Client: My target is the sulfur carrier subunit of molybdopterin synthase from an Acidobacteriota bacterium: MGPARRWPAAGRLRQGRGGGQGAGQGALKLTFRIPGPLLSFTGGRTVVDAEAEASTVAEALDQLWRLYPGLRDRVLTEQGQVRPHVNVFVGPDSIRDTGGLSTPLEGRVEIAIIPAVSGGVAPGRDG

My starting binder is this nanobody: QVQLQESGGGLVQAGGSLRLSCAASGNTSSLDLMGWYRQAPGKEREFVAAIYRDGLALYADSVKGRFTISRDNAKNTVYLQMNSLKPEDTAVYYCASIDNGYWGQGTQVTVSS

Modelled complex:
């Protein structure tokens, strides 16, 4: 388990006295890392930063779909499951090991989408 | 334009270790996510491990705990330390710039029982 990259929960500084006016408590700061085969769906952005009220990977990804709707069908099946040819990581951990789309999140989170096979997320059929 | 050159493959007995290297040359300033895929005969090329320039490493479940990916940014080189090798790890291993879609030519790893 890698320490302290950018995704250990760093959100402990909210809740301070001193006027957290209108603050949603614990909105996640999200960083999505988008692989090369999917960059046409994000206008070329390899990193997408966002904030969302989310507590699971599924909820965090809902924010990504709102920003870039075309990505959803490349990552999820019609039944809402991660495609076999796609890996999703929270920091160094594959969500297959941590509870799938129900994987709990807190603090600052990096979510990476990685092709599981060489052509798995590419729009083309060659790889 | 980037060129990727793998080395370090070979024949090893089960339980053994190998270390693969991938040297990148050319216009390497844009290389962030580098990694390894492998392809066994008759199978699709599959993800093994990847590492970002900042050192965050990602692993396929089948190799986690046995393989370690690392990089030396000054040398533009990515390494894959493969320990506790199994016959199922037999494949051609390809270095990749995952963000840019560049591939090396592959290096054969054969693990005998």
């Amino acid at each position: 388990m890698g320490p302290a990259r950018r995704w250990p929960a760093a959100g402990r500084l909210r809740q301070g006295r001193g006027g957290g006016q209108g603050a949603g408590q614990g909105a996640l700061k999200l960083t999505f890392r988008i692989p090369g085969p999917l960059l046409s769906f994000t206008g070329g952005r390899t990193v997408v930063d966002a904030e969302a009220e989310a507590s699971t990977v599924a909820e965090a990804l809902d924010q990504l779909w709102r920003l870039y709707p075309g990505l959803r069908d490349r990552v999820l099946t019609e039944q809402g499951q991660v495609r076999p040819h796609v890996n999703v990581f929270v920091g160094p951990d594959s969500i297959r090991d941590t509870g799938g789309l129900s994987t709990p999140l807190e603090g600052r989170v990096e979510i990476a989408i990685i092709p599981a096979v060489s052509g798995g997320v590419a729009p083309g059929r060659d790889g | 334009q980037v060129q990727l050159q793998e080395s370090g493959g070979g024949l090893v007995q089960a339980g053994g270790s190998l270390r693969l290297s991938c040297a990148a040359s050319g216009n390497t300033s844009s290389l962030d996510l580098m990694g390894w895929y492998r392809q066994a005969p008759g199978k699709e090329r599959e993800f093994v491990a990847a590492i970002y320039r900042d050192g965050l490493a990602l692993y396929a479940d089948s190799v986690k705990g046995r393989f370690t990916i690392s990089r030396d940014n000054a040398k533009n080189t990515v390494y894959l330390q493969m320990n506790s090798l199994k016959p199922e790890d037999t494949a051609v291993y390809y270095c990749a710039s995952i963000d840019n879609g560049y591939w090396g030519q592959g290096t054969q790893v054969t693990v005998s029982s």

Where do they meet?

Consultant: The site includes the target's strand residues Arg33, Phe89, Glu110, Ile114 and Pro115, helical Gly36 and Pro37, and the loop from Ala116 to Ser118. Numbering runs sequentially along each chain, without an antibody scheme. Every structure and outcome here is a computational prediction, and none comes from an assay.

The binder's framework residues Tyr37, Arg45 and Phe47 hydrogen-bond to the target backbone at Pro115, Ser118 and Ala116, respectively. In CDR2, Leu56 rests on target Gly91 and Pro92, while Asp54 forms a salt bridge with target Arg33.

Client: What does Leu58→Ile do to the binder?

Consultant: It is predicted to impair binding. Leu58, in CDR2, lies against target Phe89 and Ile114, and with isoleucine no reliable pose emerges. Both are hydrophobic, so the trouble may be isoleucine's branch at the beta carbon, next to the backbone.

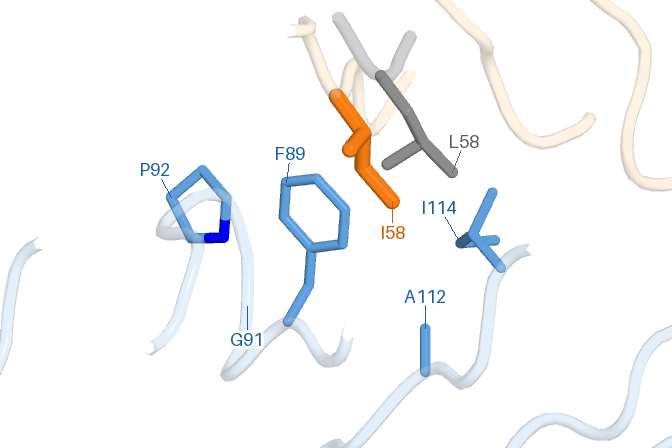
Leu58→Ile near target Phe89 and Ile114, with the old side chain gray, the new one orange and target residues blue. Each close-up shows one of several predicted models, with close polar atoms joined by dashes; the text goes by what most predictions agree on, which may be fewer bonds.

Client: And Leu58→Thr/Ile98→Asn?

Consultant: Computed binding goes down sharply, and the binder cannot be placed with confidence. Ile98, in CDR3, only grazes target Gly36, Pro37 and Pro115. Both substitutions make a hydrophobic side chain polar, but their effects can't be separated here.

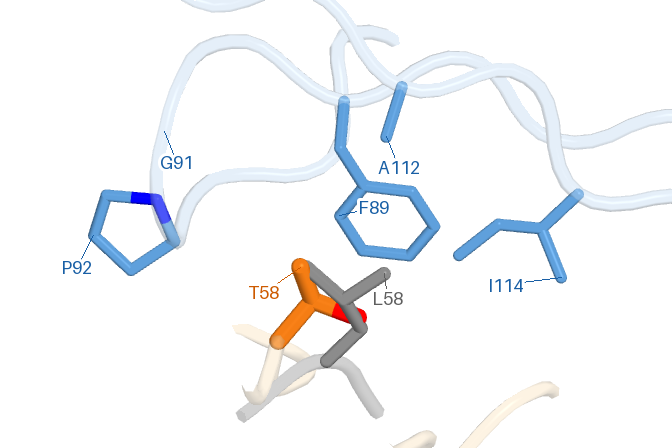
Leu58→Thr beside target Phe89, Pro92 and Ile114.

Client: What about Tyr52→Glu?

Consultant: That is predicted to be harmful. Tyr52, in CDR2, leans on target Arg33. Glutamate makes a salt bridge there, but also approaches the negative target Glu110. The binder shifts, gaining some contacts while its Arg45 and Phe47 lose their backbone hydrogen bonds. Repulsion and that looser grip may outweigh the gains.

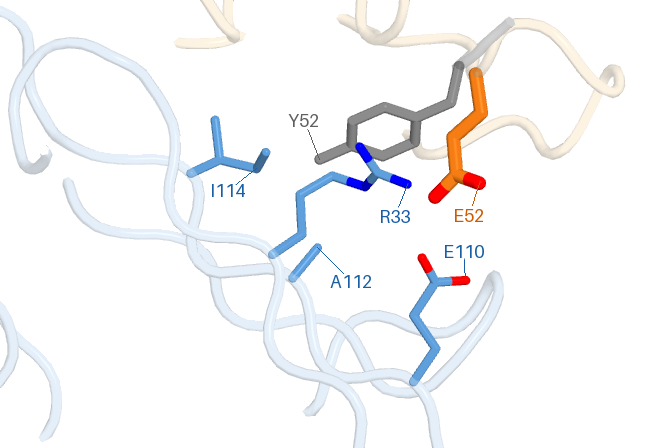
Tyr52→Glu with target Arg33 and Glu110.

Client: How does Gly55→Ile/Leu58→Phe fare?

Consultant: It is predicted to impair binding severely. Gly55, in CDR2, has no stable target contact, and the variant has no dependable pose. Added bulk at either position could be responsible.

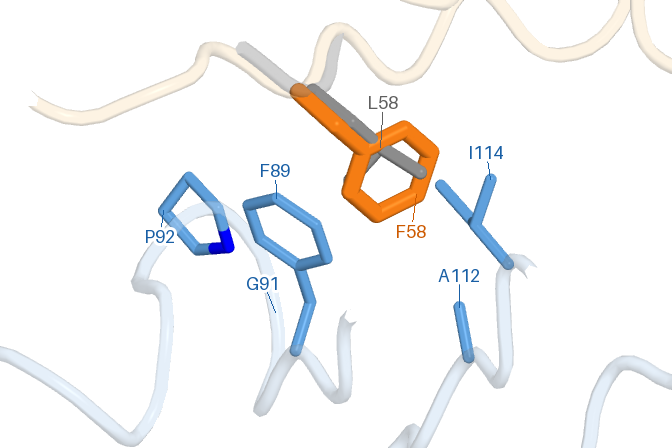
Leu58→Phe near target Phe89, Pro92 and Ile114.

Client: What happens with Ile98→Thr?

Consultant: Computed binding goes down, with no convincing placement on the target. Isoleucine's faint contacts hardly explain this; perhaps its larger hydrophobic side chain supports the shape of CDR3.

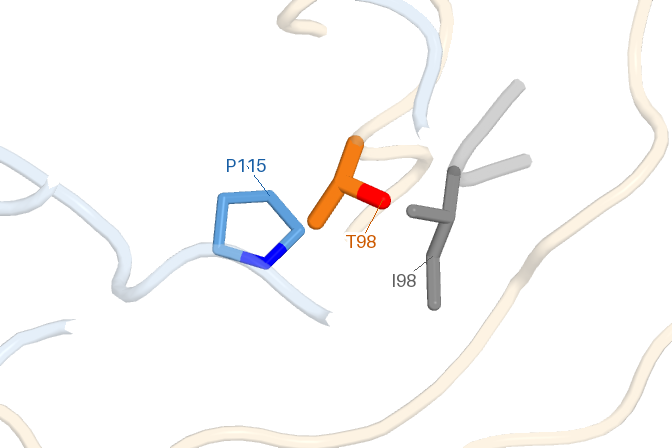
Ile98→Thr beside target Pro115.

Client: And Leu58→Ala/Ile98→Leu?

Consultant: The pair is predicted to be very harmful. It shortens the side chain facing target Phe89 and Ile114 and moves a branch point in CDR3. No trustworthy pose remains to show which matters.

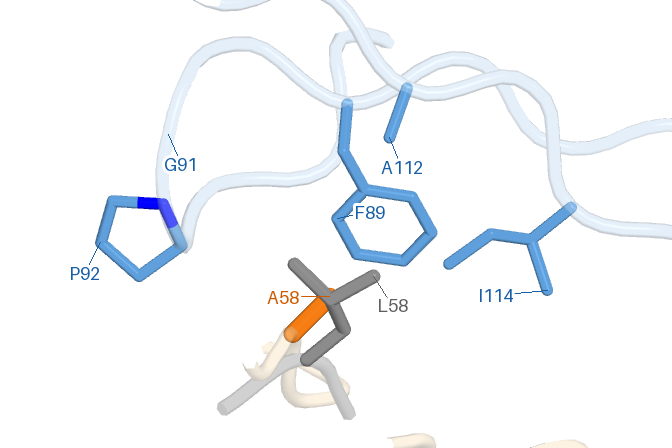
Leu58→Ala with target Phe89, Pro92 and Ile114.

Client: What of Tyr52→Glu/Leu58→Val?

Consultant: Computed binding goes down steeply, and the pose is unresolved. The glutamate is already unfavorable alone, and valine, beta-branched like isoleucine, may add a poor fit against target Phe89.

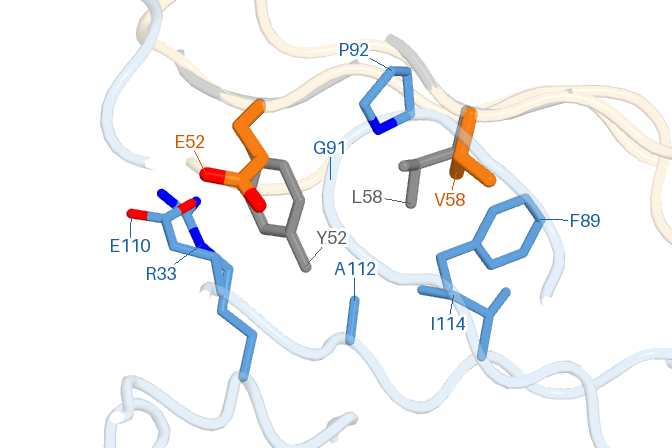
Tyr52→Glu/Leu58→Val laid onto the earlier design's pose, near target Arg33, Phe89, Glu110 and Ile114.

Client: What does Gly55→Val do?

Consultant: It is predicted to be very harmful, leaving no reliable pose. Glycine has no lasting target contact to lose, so contacts don't explain it. The CDR2 turn may need a backbone shape that glycine adopts easily and valine resists.

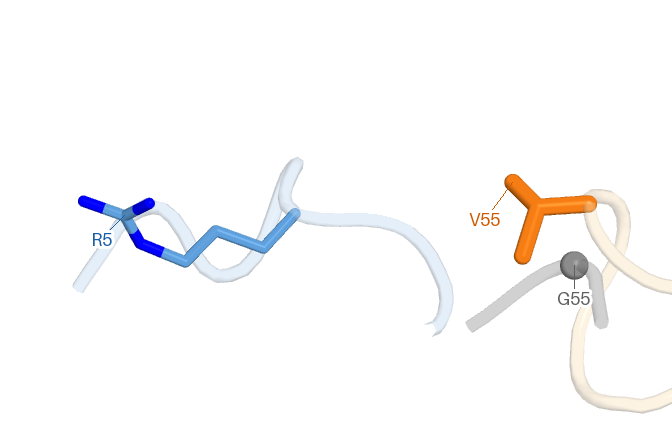
Gly55→Val with target Arg5.

Client: And Leu58→Ala alone?

Consultant: It is predicted to be harmless, about level with the starting design, which remains the incumbent. Alanine keeps target Phe89 but lets go of Ile114, while the binder's Asp99 gains a hydrogen bond to the target's Gly36 backbone, possibly compensating. The earlier Leu58→Ala/Ile98→Leu loss therefore points to Ile98→Leu or to the combination.

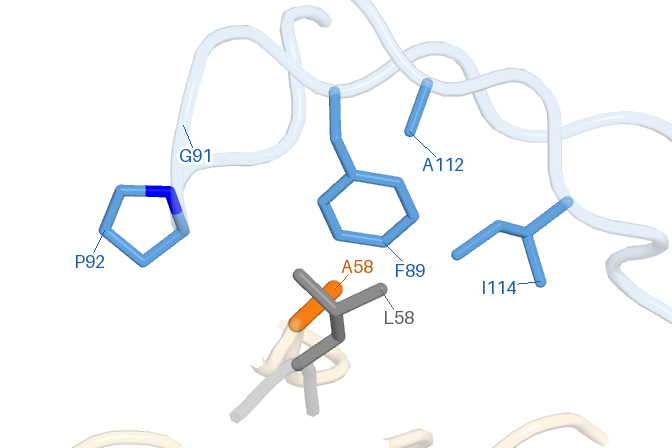
Leu58→Ala near target Phe89 and Ile114.

Client: How about Gly101→Asp?

Consultant: Computed binding goes up greatly, and this variant becomes the incumbent. Gly101, in CDR3, makes no consistent contact, whereas aspartate rests against target Pro37. The binder's framework Glu44 also gains packing with target Val117 and a salt bridge to target Arg125. Aspartate makes no salt bridge itself, so the benefit may come from covering the helix and settling the binder.

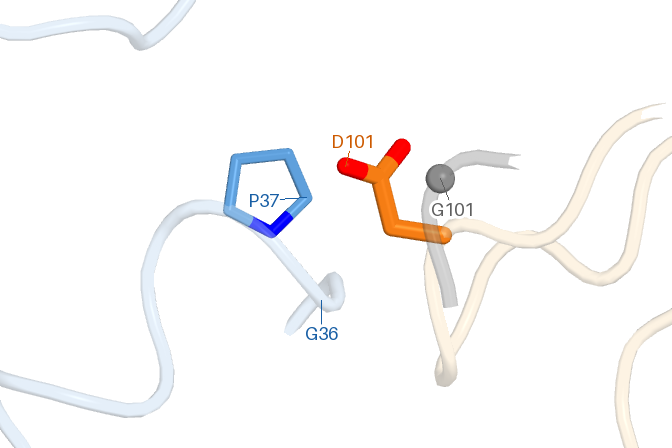
Gly101→Asp beside target Gly36 and Pro37.

Client: What does Tyr59→Lys/Asp99→Asn do on that background?

Consultant: It is predicted to impair binding. Before and after, binder position 59 just brushes target Phe89, and position 99 skims the region around target Gly36 and Thr46. Binder Tyr37 gains packing against target Pro115, but binder Glu44 loses its salt bridge. That loss may contribute, though neither substitution can be singled out.

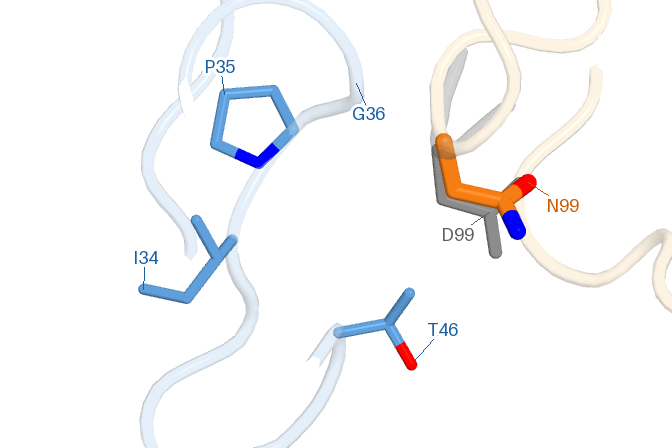
Asp99→Asn near target Pro35, Gly36 and Thr46.

Client: And Ile98→Glu?

Consultant: Computed binding goes down a long way. In the incumbent, Ile98 makes a backbone-to-backbone hydrogen bond with target Gly36; with glutamate there is no credible pose. A charge probably sits badly by this largely nonpolar patch.

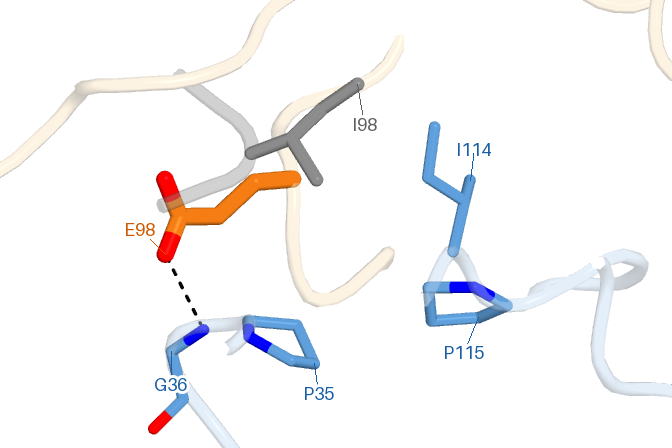
Ile98→Glu with target Pro35, Gly36, Ile114 and Pro115.

Client: What about Leu58→Thr by itself?

Consultant: It is predicted to be very harmful. Threonine keeps target Phe89 but loses Ile114, and the binder shifts, breaking its Glu44 contacts. Alanine gives up the same Ile114 contact harmlessly in the starting design, so polarity or beta-branching seems a likelier cause than size.

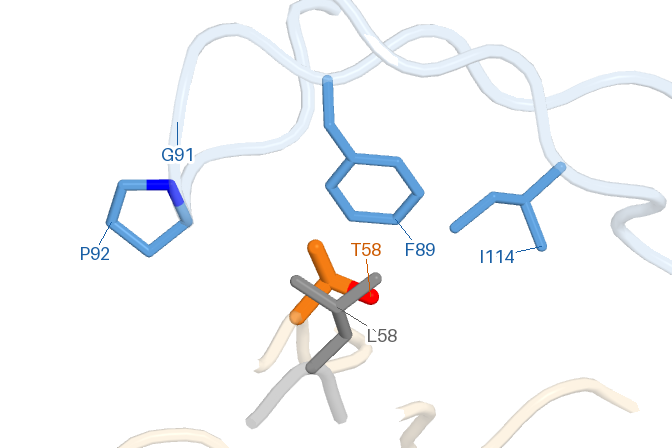
Leu58→Thr near target Phe89 and Ile114.

Client: How does Asn100→Gln fare?

Consultant: It is predicted to improve binding and joins Asp101 in the incumbent. Asparagine at this CDR3 position grazes target Gly36, and the longer glutamine also brushes target Thr46. Binder Tyr37 adds packing against target Pro115. These small changes only partly explain the gain.

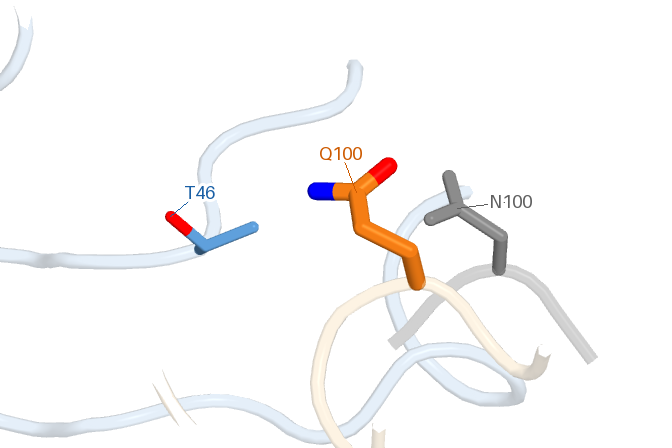
Asn100→Gln beside target Thr46.

Client: And Ile98→Gly?

Consultant: That is predicted to impair binding severely. The backbone hydrogen bond to target Gly36 survives, yet the binder moves. Despite some new contacts, its Tyr37 loses hold of target Pro115, and its Asp32 loses a salt bridge to target Arg33. This suggests that isoleucine's side chain helps position the wider interface.

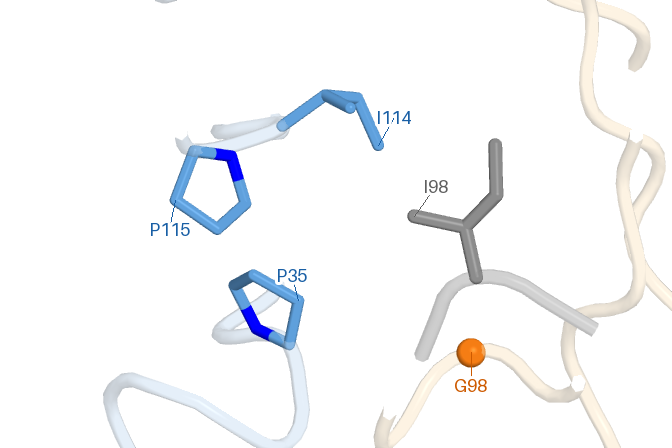
Ile98→Gly near target Pro35, Ile114 and Pro115.

Client: What does Asp54→Glu do?

Consultant: It is predicted to be harmless, with no clear gain, so the incumbent stays. In this background Asp54 has no persistent target contact. The longer glutamate forms a salt bridge with target Arg33 but also nears target Glu110, so attraction and repulsion may cancel.

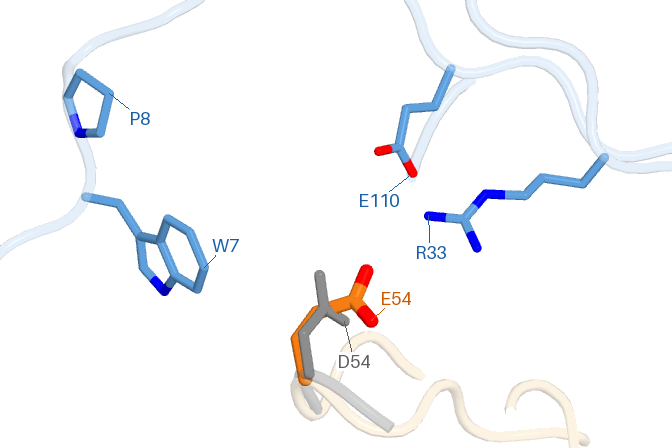
Asp54→Glu with target Arg33 and Glu110.

Client: And Tyr52→Lys/Ala57→Gly?

Consultant: The pair is predicted to be helpful and is carried forward. Like tyrosine, lysine lies along target Arg33, despite their shared charge, and it adds packing and a salt bridge with target Glu110. Binder position 57 only skims target Pro92 either way. The binder's Leu33 picks up target Ile114 as its Leu58 releases it, and its Asp101 gains target Gly36. Pairing with Glu110 would fit glutamate's poorer result at position 52, but no variant isolates lysine from glycine.

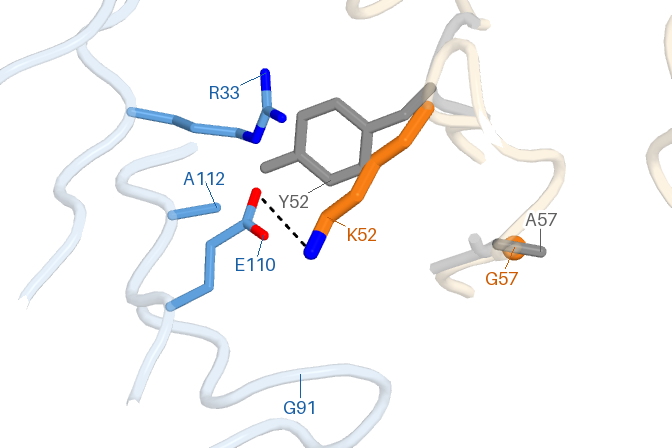
Tyr52→Lys/Ala57→Gly near target Arg33, Gly91 and Glu110.

Client: What about Leu56→Tyr/Leu58→Gln?

Consultant: Computed binding goes down sharply, with no dependable pose. In the incumbent, these leucines together cover target Phe89, Gly91 and Pro92. A bulky ring or a polar amide may suit that surface poorly, and either could be at fault.

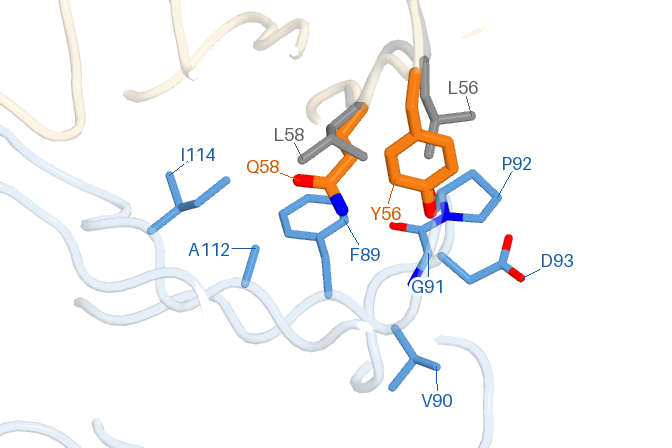
Leu56→Tyr/Leu58→Gln laid onto the earlier design's pose, near target Phe89, Gly91 and Pro92.

Client: Which design comes out best overall?

Consultant: The one carrying Tyr52→Lys/Ala57→Gly/Asn100→Gln/Gly101→Asp. Its predicted binding is far better than the starting design's, and its interface is modelled with confidence. Its sequence is: QVQLQESGGGLVQAGGSLRLSCAASGNTSSLDLMGWYRQAPGKEREFVAAIKRDGLGLYADSVKGRFTISRDNAKNTVYLQMNSLKPEDTAVYYCASIDQDYWGQGTQVTVSS

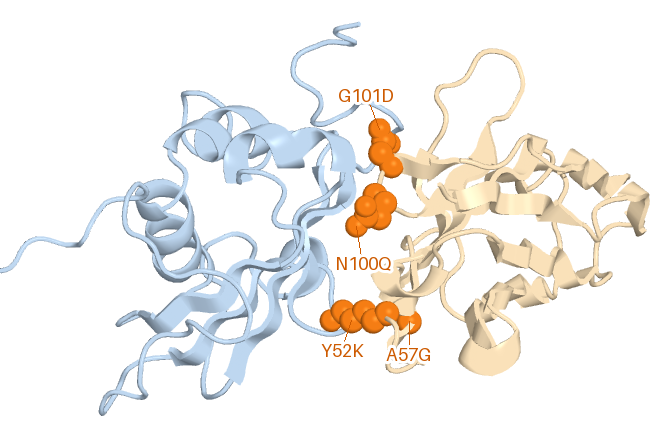
The whole final complex, with the target pale blue, the binder pale orange and side chains that differ from the start as orange spheres.

Client: So what does this target want from a binder?

Consultant: The predictions favor keeping the framework's Tyr37, Arg45 and Phe47 against the target stretch from Pro115 to Ser118, with nonpolar binder residues Leu33, Phe47, Leu56 and Leu58 covering the patch around target Phe89, Pro92 and Ile114. In CDR3, they favor isoleucine at 98, glutamine at 100 and especially aspartate at 101, against target Gly36 and Pro37. The target's neighboring Arg33 and Glu110 appear best treated as a pair, met by binder Asp32 and Lys52, the latter assessed only alongside Gly57.

They argue against replacing the binder's Ile98, adding branched bulk at Gly55, or putting beta-branched or polar side chains at 58. Glutamate at 52 or 54 brings no predicted benefit, probably because reaching target Arg33 also brings it close to target Glu110.